# Reading the interface between a nanobody and a sulfur relay protein

Our starting design is a 121-residue nanobody that lays its CDR3 loop and the neighbouring framework face against a TusE/DsrC/DsvC family sulfur relay protein from Pseudomonadota. Every structure and binding outcome here is a computed prediction, with nothing measured at the bench.

The target: MVDTLKGTVRVGDRLVEVDSEGYLRHLSDWSEDFARALAEREGLELTDAHWELIHFLRAYWAEHGVQPQVRVMIRHFTARWGAQRGSNHHLHEMFPRGGPQKQGNRLAGLLRTKGEH

The starting binder: QWQLVESGGGLVQAGGSLRLSCTASGFTISNKILGWYRQTAGNEREWVAFISKGGITRYADSVEGRFTISRDNAKNTVYLQMNSLKPEDTAVYYCAAYLYDRSSGIFDEYWGQGTPVTVSS

Predicted structure:
Amino acid sequence: MVDTLKGTVRVGDRLVEVDSEGYLRHLSDWSEDFARALAEREGLELTDAHWELIHFLRAYWAEHGVQPQVRVMIRHFTARWGAQRGSNHHLHEMFPRGGPQKQGNRLAGLLRTKGEH
Amino acid sequence: QWQLVESGGGLVQAGGSLRLSCTASGFTISNKILGWYRQTAGNEREWVAFISKGGITRYADSVEGRFTISRDNAKNTVYLQMNSLKPEDTAVYYCAAYLYDRSSGIFDEYWGQGTPVTVSS
Repeated sequence: MVDTLKGTVRVGDRLVEVDSEGYLRHLSDWSEDFARALAEREGLELTDAHWELIHFLRAYWAEHGVQPQVRVMIRHFTARWGAQRGSNHHLHEMFPRGGPQKQGNRLAGLLRTKGEH
Repeated sequence: QWQLVESGGGLVQAGGSLRLSCTASGFTISNKILGWYRQTAGNEREWVAFISKGGITRYADSVEGRFTISRDNAKNTVYLQMNSLKPEDTAVYYCAAYLYDRSSGIFDEYWGQGTPVTVSS
């Protein structure tokens, strides 16, 4: 695979614009192939659990216009996967480059926003 | 055949106020998340505020407490009330609208052309 240009991520035969930290510049440019390309660049293998969290983040943002707080993710995924797999520790292990809020947000193709507690 | 048209920009003294408006035509805003961004020359476009379909608001740290986003679905318009303006608020301000398709997981994205705001000291 050829080098990814600064400010872009290669998705098939197109270059998708990202900001200086890797966040997608336009929400409409997101695809699952974008998420795969970015994950490969960040050294992360996407499992079914990763995809569940990515789509949760996208749906949550679509409804609320913000990324969920970690406690919201823990409650949701504890209910779906059990306490161990829904734990803060396990969610951060899944996303080692900034946790589910940062790495998950980049992979979900959501725009950078300032989080609040 | 759609448009987002910003208005209300201009020149204002530091400490003053401006109210930006962004009116949609060719689609309705009621099913969309709305936002404001701003951009200075040579820099990336910066997020300022979002308002959800249900009216929940979020702000960048740099503007929280000074700016208020609101929506009037009946007038198909989103507003940004900017108070206590500072020279560093000088930028071109853009409104944006986002429509999420749950079945595809894709956002449709709509942008205005921008309205310049200059805050002089």

Numbering is sequential along each chain and follows no antibody scheme. In CDR3, binder F107 sits among target L27, R58, W61 and A62. Beside it, binder Y98 touches target L27, and binder E109 hydrogen-bonds to that leucine's backbone and to target S28. Binder I33 in CDR1 and F50 in CDR2 both lean on target W61. Farther out, binder R58 meets target V66, and binder E44 forms a salt bridge with target R25.

Each variant makes substitutions in the incumbent, the best binder so far, and is judged against it.

## The side chains around target W61

What would you expect from Y59E together with F107W? Expect weaker binding, likely. Binder Y59 has no steady contact to lose, whereas F107 touches four target residues. The variant has no reliable pose, so crowding by the larger tryptophan is only a guess. We keep the starting design.

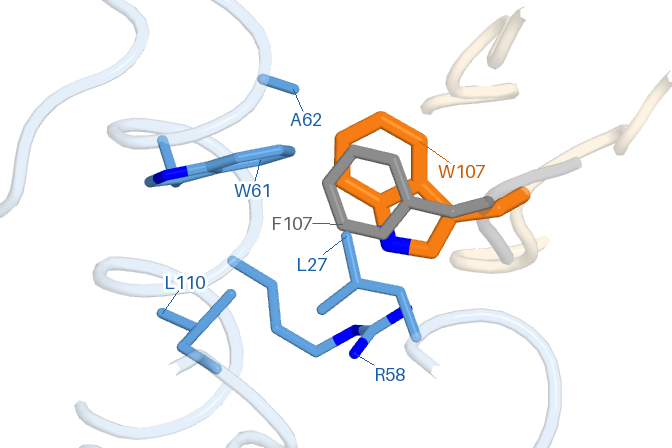
F107W beside target L27, R58, W61 and A62, with the old side chain gray, the new one orange and the target's residues blue. These views use one predicted model apiece and draw its polar contacts as dashes; some don't hold up in repeat predictions, and the text doesn't count them.

Weaker or stronger: the binder with I33Y and I56S? Weaker, by prediction. Binder I33 rests on target W61, and binder I56 only grazes target H64. Tyrosine may be too bulky at 33, but the variant cannot be placed with confidence, and either substitution could be responsible.

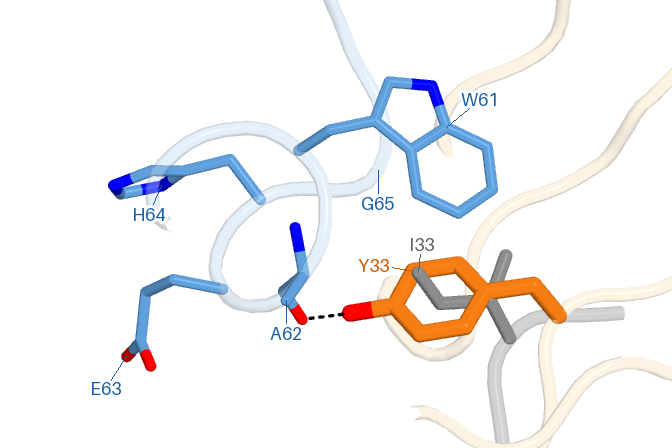
I33Y next to the target stretch from W61 to G65.

Suppose I claim that F50N with I106L impairs recognition of the target. True? Not true: predicted recognition improves, and this becomes the incumbent. Binder F50 presses on target W61 and L111, while the smaller asparagine just brushes target W61 and G65. At binder 106, leucine settles against target W30, which isoleucine scarcely reaches. Less crowding at 50, better hydrophobic packing at 106, or both could explain the gain.

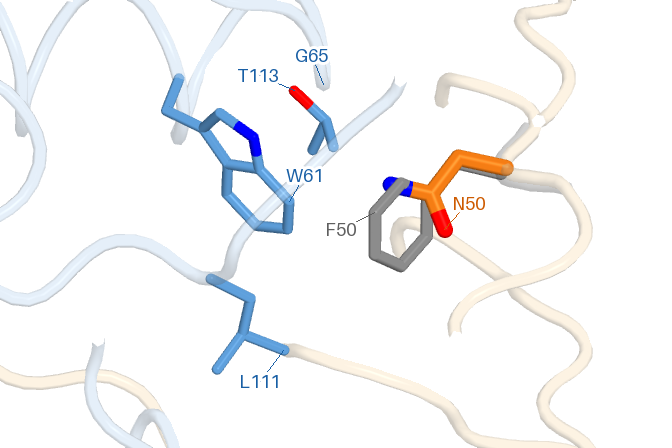
F50N among target W61, G65, L111 and T113.

What should happen with Y59D and Y98F? Expect stronger binding, probably, and both substitutions are carried forward. Binder 59 stays out of steady contact, and either ring at 98 touches target L27, W61 and L111. Elsewhere, binder F107 gains target L110 and binder W111 gains target L111, while binder E109 loses a hydrogen bond to target H26. Perhaps a ring without a hydroxyl suits this greasy patch better.

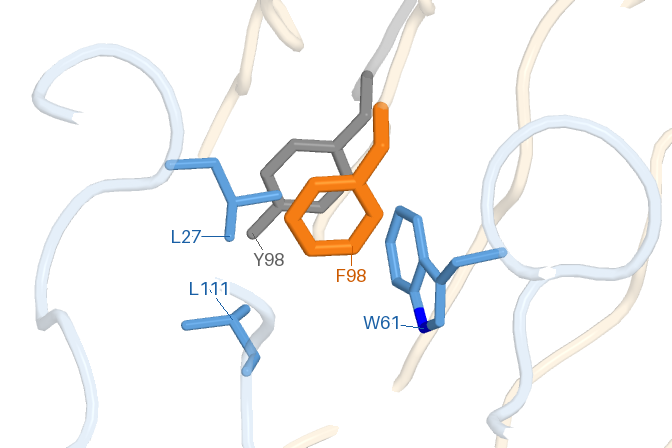
Y98F against target L27, W61 and L111.

Is the binder weaker or stronger with I33M and F107Q? Far weaker in the prediction, with no dependable pose. In the incumbent, I33 lies against target W61 and G65, and F107 occupies a largely hydrophobic site. A polar glutamine plausibly makes a poor substitute for that ring, though the methionine may share the blame.

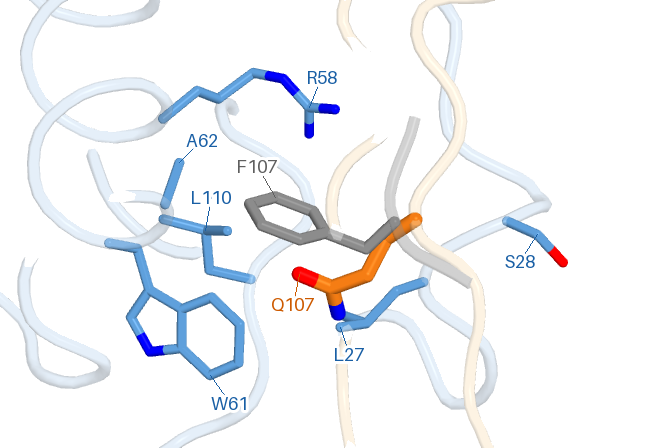
F107Q laid onto the earlier design's pose, near target L27, R58, W61, A62 and L110.

## The rim at target H64 and V66, and the patch at L27

I33G with R58Y would impair recognition: true? Not true; predicted recognition stays about level, and the incumbent remains. Glycine gives up binder I33's contacts with target W61 and G65. Tyrosine at binder 58 keeps the arginine's contact with target V66 and adds packing and a hydrogen bond to target H64, while binder W47 also reaches target V66. A gain may be cancelling a loss, or neither may matter much.

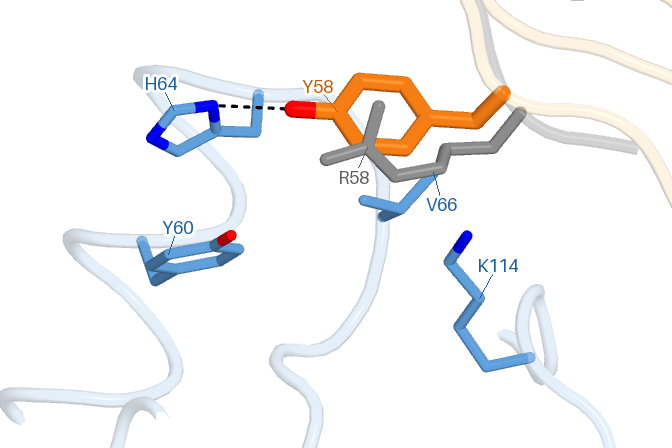
Binder R58Y near target Y60, H64, V66 and K114.

What do you expect when F98I accompanies F107Q? Expect much weaker binding. Both of the incumbent's phenylalanines lie on target L27 and W61, so this variant strips two rings from one patch. No trustworthy pose emerges, and lost hydrophobic packing is the likely reason.

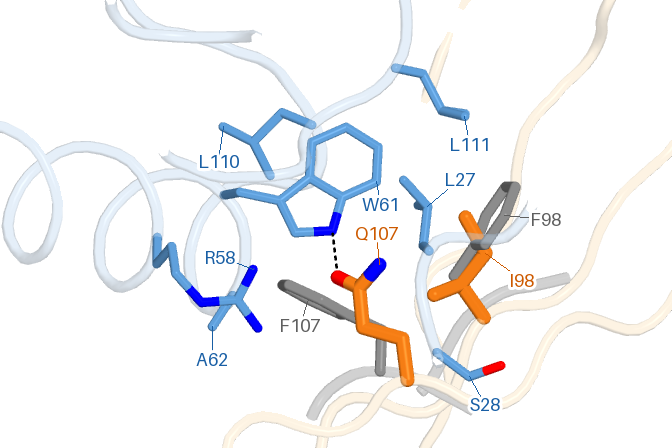
F98I and F107Q with target L27, W61, A62, L110 and L111.

Weaker or stronger with R58I and E109Q? Weaker, as modelled. Isoleucine still touches target V66, and glutamine keeps the hydrogen bond to the backbone of target L27 but no longer lies against target H26. Binder I33 also loses target W61, and the salt bridge from binder E44 to target R25 disappears. The cost may be spread across these small losses.

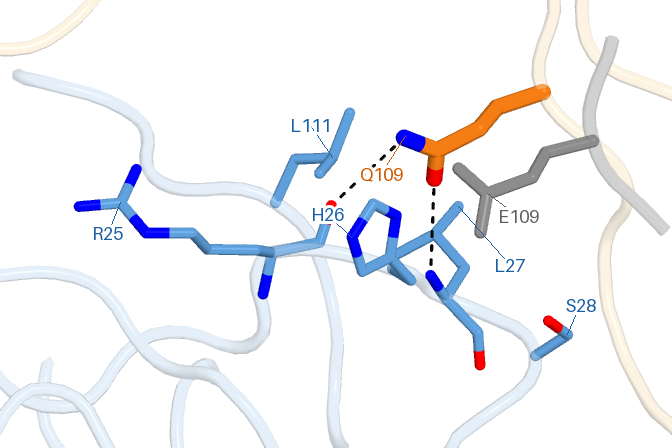
E109Q beside target R25, H26, L27 and S28.

Is it true that R58P with F98L would impair recognition? True, according to the prediction. Proline preserves the contact with target V66, while leucine holds target L27 and W61 but falls short of L111. Leucine may cover the patch less well than a flat ring, and proline could also strain the binder's backbone.

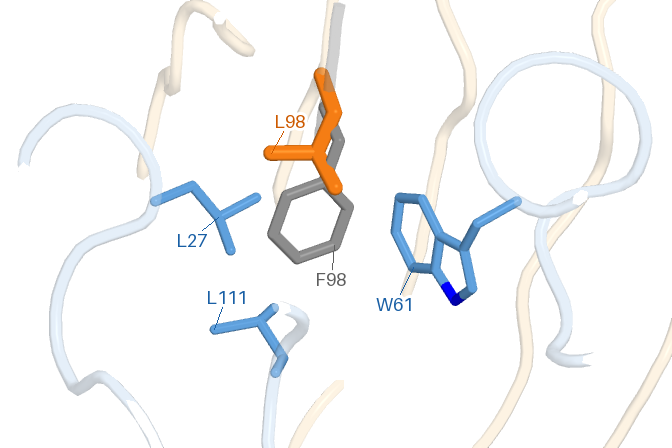
F98L facing target L27, W61 and L111.

What would R58K and F107L do together? Expect far weaker binding. Lysine keeps the positive charge beside target V66, and leucine keeps binder 107 hydrophobic, yet the variant finds no convincing pose. One reading is that the site between target L27, W61 and A62 needs the shape of a ring as well as its greasiness.

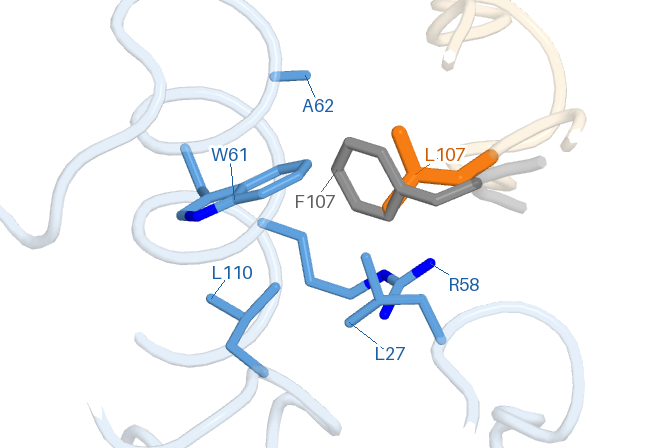
F107L among target L27, R58, W61, A62 and L110.

Do F98Y and L106F make the binder weaker or stronger? Weaker, the prediction says. Phenylalanine at 106 meets target W30 just as leucine does. Tyrosine at 98 keeps target L27 and W61, but both it and binder W111 lose target L111, and binder F107 loses target L110. Those last two contacts arrived along with F98, which suggests that the hydroxyl affects how the neighbours settle.

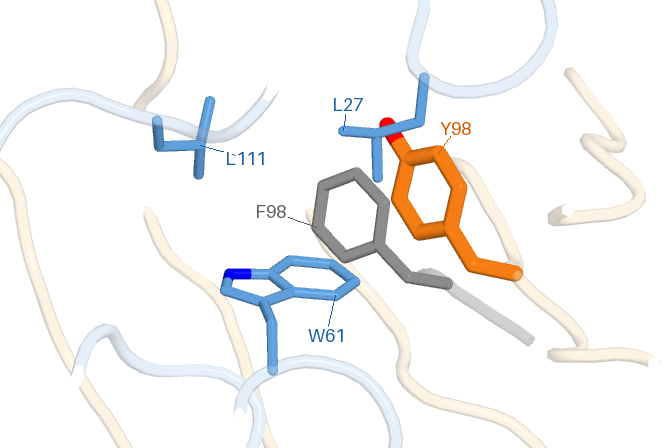
F98Y alongside target L27, W61 and L111.

F107V with E109R would impair recognition. Do you agree? It is predicted to, severely, and the pose is left uncertain. Valine is much smaller than the ring it replaces. Arginine reverses the charge where binder E109 accepts a hydrogen bond from the backbone of target L27, a job its side chain is unsuited to. Either change could be costly.

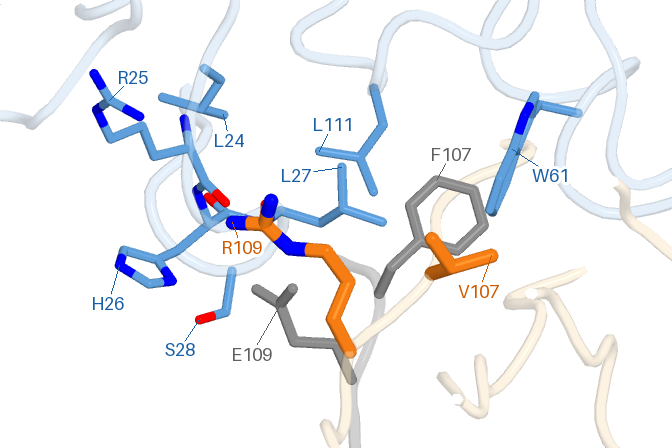
F107V and E109R laid onto the earlier design's pose, near target R25, H26, L27 and W61.

## The target's turn at G65 and the CDR3 face

What would you expect from N50S and D59Y? Expect stronger binding, probably; this is our new incumbent. Serine hydrogen-bonds to the backbone of target G65, as the previous incumbent's asparagine does, and the restored Y59 makes no steady contact. Binder W47 gains target V66, while a few contacts lapse, including binder I33 on target W61. Serine may fit the turn more compactly, but the contacts do not clearly explain the gain.

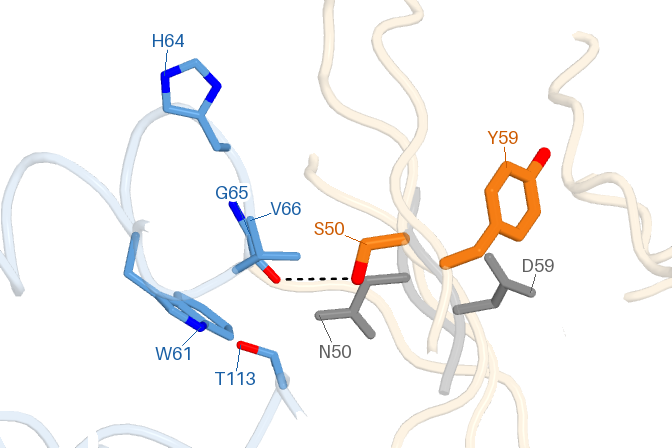
N50S and D59Y with target W61, H64, G65 and V66.

Weaker or stronger: I33V plus F107I? Far weaker by prediction. Binder 33 exchanges target A62, H64 and G65 for E63 alone. Isoleucine at 107 retains target L27 and W61 and touches target R58, but gives up target A62 and L110. Both side chains remain hydrophobic, so the trouble probably lies in size and shape.

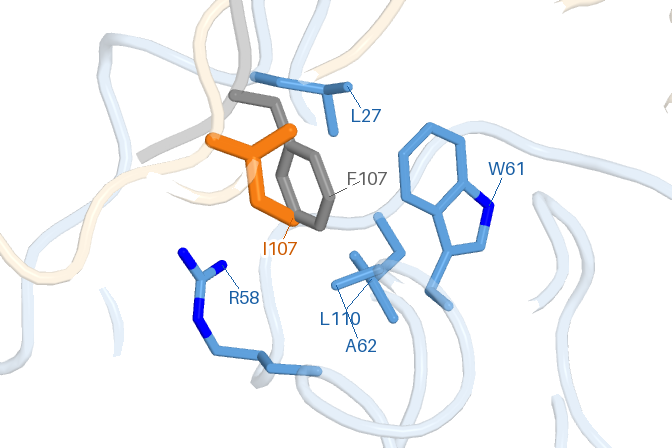
F107I beside target L27, R58, W61, A62 and L110.

True or not: F98I with L106V would impair recognition? True, and the predicted loss is large. Binder 98 keeps target L27 and W61 but loses L111, and binder 106 keeps target S28 but loses W30. These smaller side chains, which branch close to the backbone, seem to lack the necessary reach.

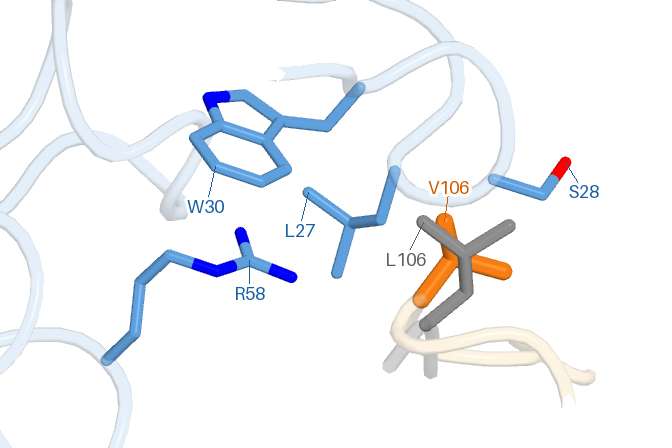
L106V near target L27, S28, W30 and R58.

What should we expect of S52H with E109W? Much weaker binding, likely, with no pose we can trust. Binder S52 only skims target E63, whereas binder E109 holds the backbone of target L27. Tryptophan's side chain cannot accept that hydrogen bond, and both substitutions add bulk that may not fit.

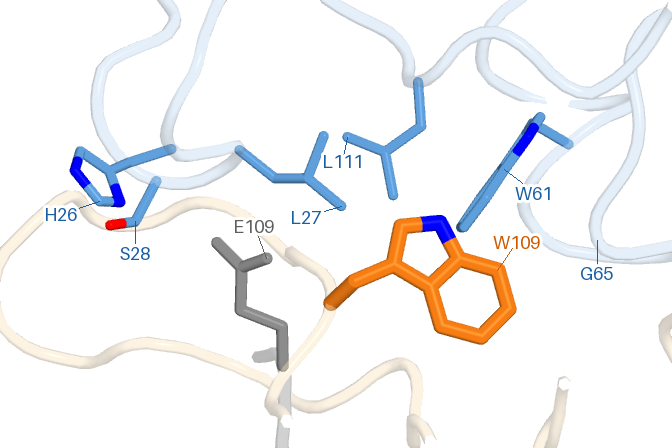
E109W laid onto the earlier design's pose, beside target H26, L27 and S28.

Is the binder with S50F and F107I weaker or stronger? Weaker, as computed, and its pose shifts. Phenylalanine at 50 replaces serine's hydrogen bond with packing on target W61, E63, H64 and G65. Meanwhile binder 107 loses target A62 and L110, binder F98 and W111 lose target L111, and binder W47 loses target V66. The new contacts appear to come at the expense of the wider fit.

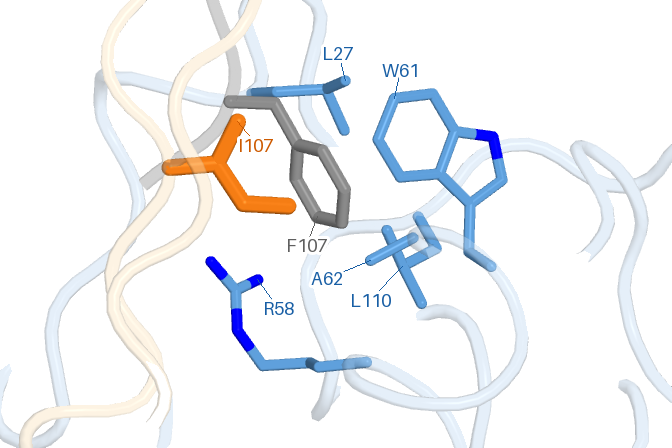
F107I shown with target L27, W61, A62 and L110.

Suppose I say that I33T with F107Y impairs recognition. True? True: predicted recognition falls sharply, and the variant cannot be reliably positioned. Each substitution brings a hydroxyl to a nonpolar side chain's place, one against target A62, H64 and G65, the other against target L27, W61, A62 and L110. Burying a hydroxyl without a partner is costly, which may be the problem here.

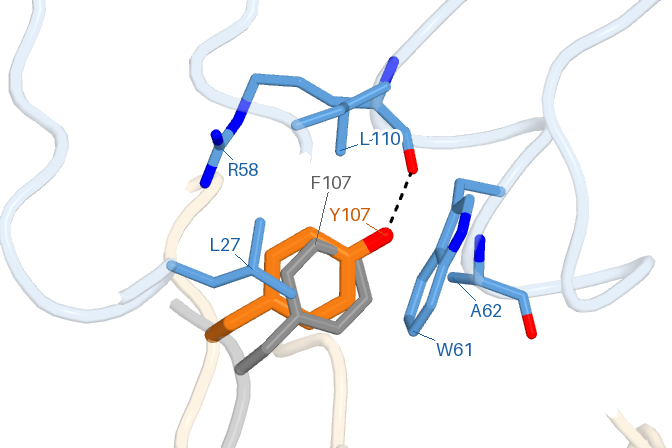
F107Y among target L27, R58, W61, A62 and L110.

What would you expect from S50F with L106G? Expect far weaker binding. Phenylalanine cannot make serine's hydrogen bond to target G65, and glycine has no side chain to lay on target S28 and W30. Glycine may also loosen CDR3, though without a credible pose this remains inference.

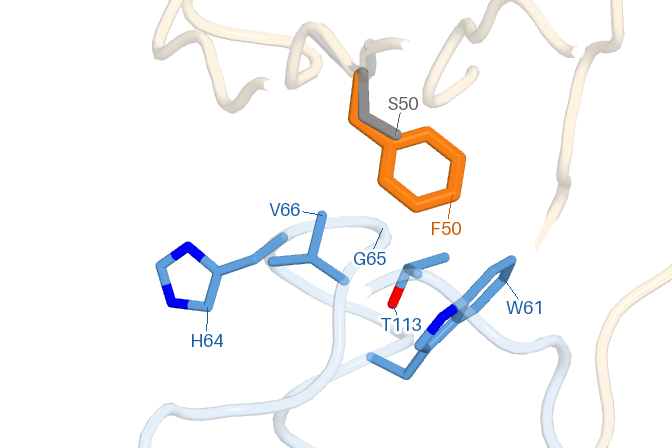
S50F laid onto the earlier design's pose, near target W61, H64, G65 and V66.

## The interface as a whole

The best-ranked design is the variant made with N50S and D59Y. It differs from the start by F50S, Y98F and I106L and is predicted to bind far better, with moderate confidence in the modelled interface.

Its sequence: QWQLVESGGGLVQAGGSLRLSCTASGFTISNKILGWYRQTAGNEREWVASISKGGITRYADSVEGRFTISRDNAKNTVYLQMNSLKPEDTAVYYCAAFLYDRSSGLFDEYWGQGTPVTVSS

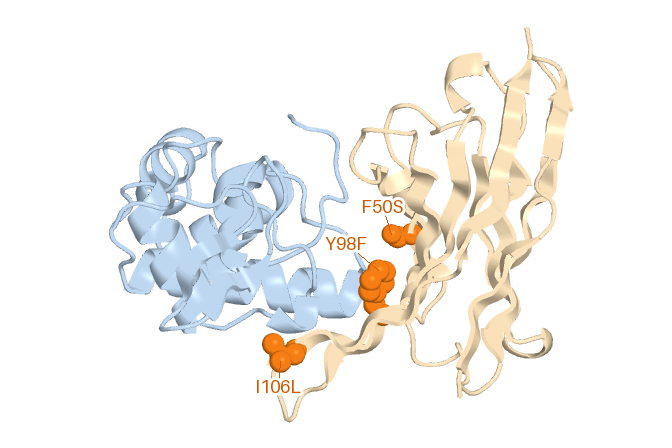
The whole final complex, with the target pale blue, the binder pale orange and the side chains that differ from the start as orange spheres.

So what does this target want? Because substitutions come in pairs, each preference is an inference. Above all, the predictions favor two plain aromatic rings over target L27 and W61: binder F107 reaching to target A62 and L110, and binder F98 reaching to target L111. Every variant that replaces F107 does worse, whether the replacement is larger, smaller or more polar.

Around those rings, the predictions favor leucine at binder 106 to cover target S28 and W30, and a small hydrogen-bonding residue such as serine at binder 50 for the backbone of target G65. They also favor keeping binder E109 at the backbone of target L27. The framework contributes too, with binder Y37 and W111 on target L111, binder W47 on target V66 and T113, and binder E44 paired with target R25. Binder 33 and 58 allow some latitude, since glycine and tyrosine there together hold level, and binder 59 shows no clear preference.

The predictions argue against bulk at binder 50, a shortened side chain at 106, a large or positive residue at 109, and trading either phenylalanine for an aliphatic or more polar side chain.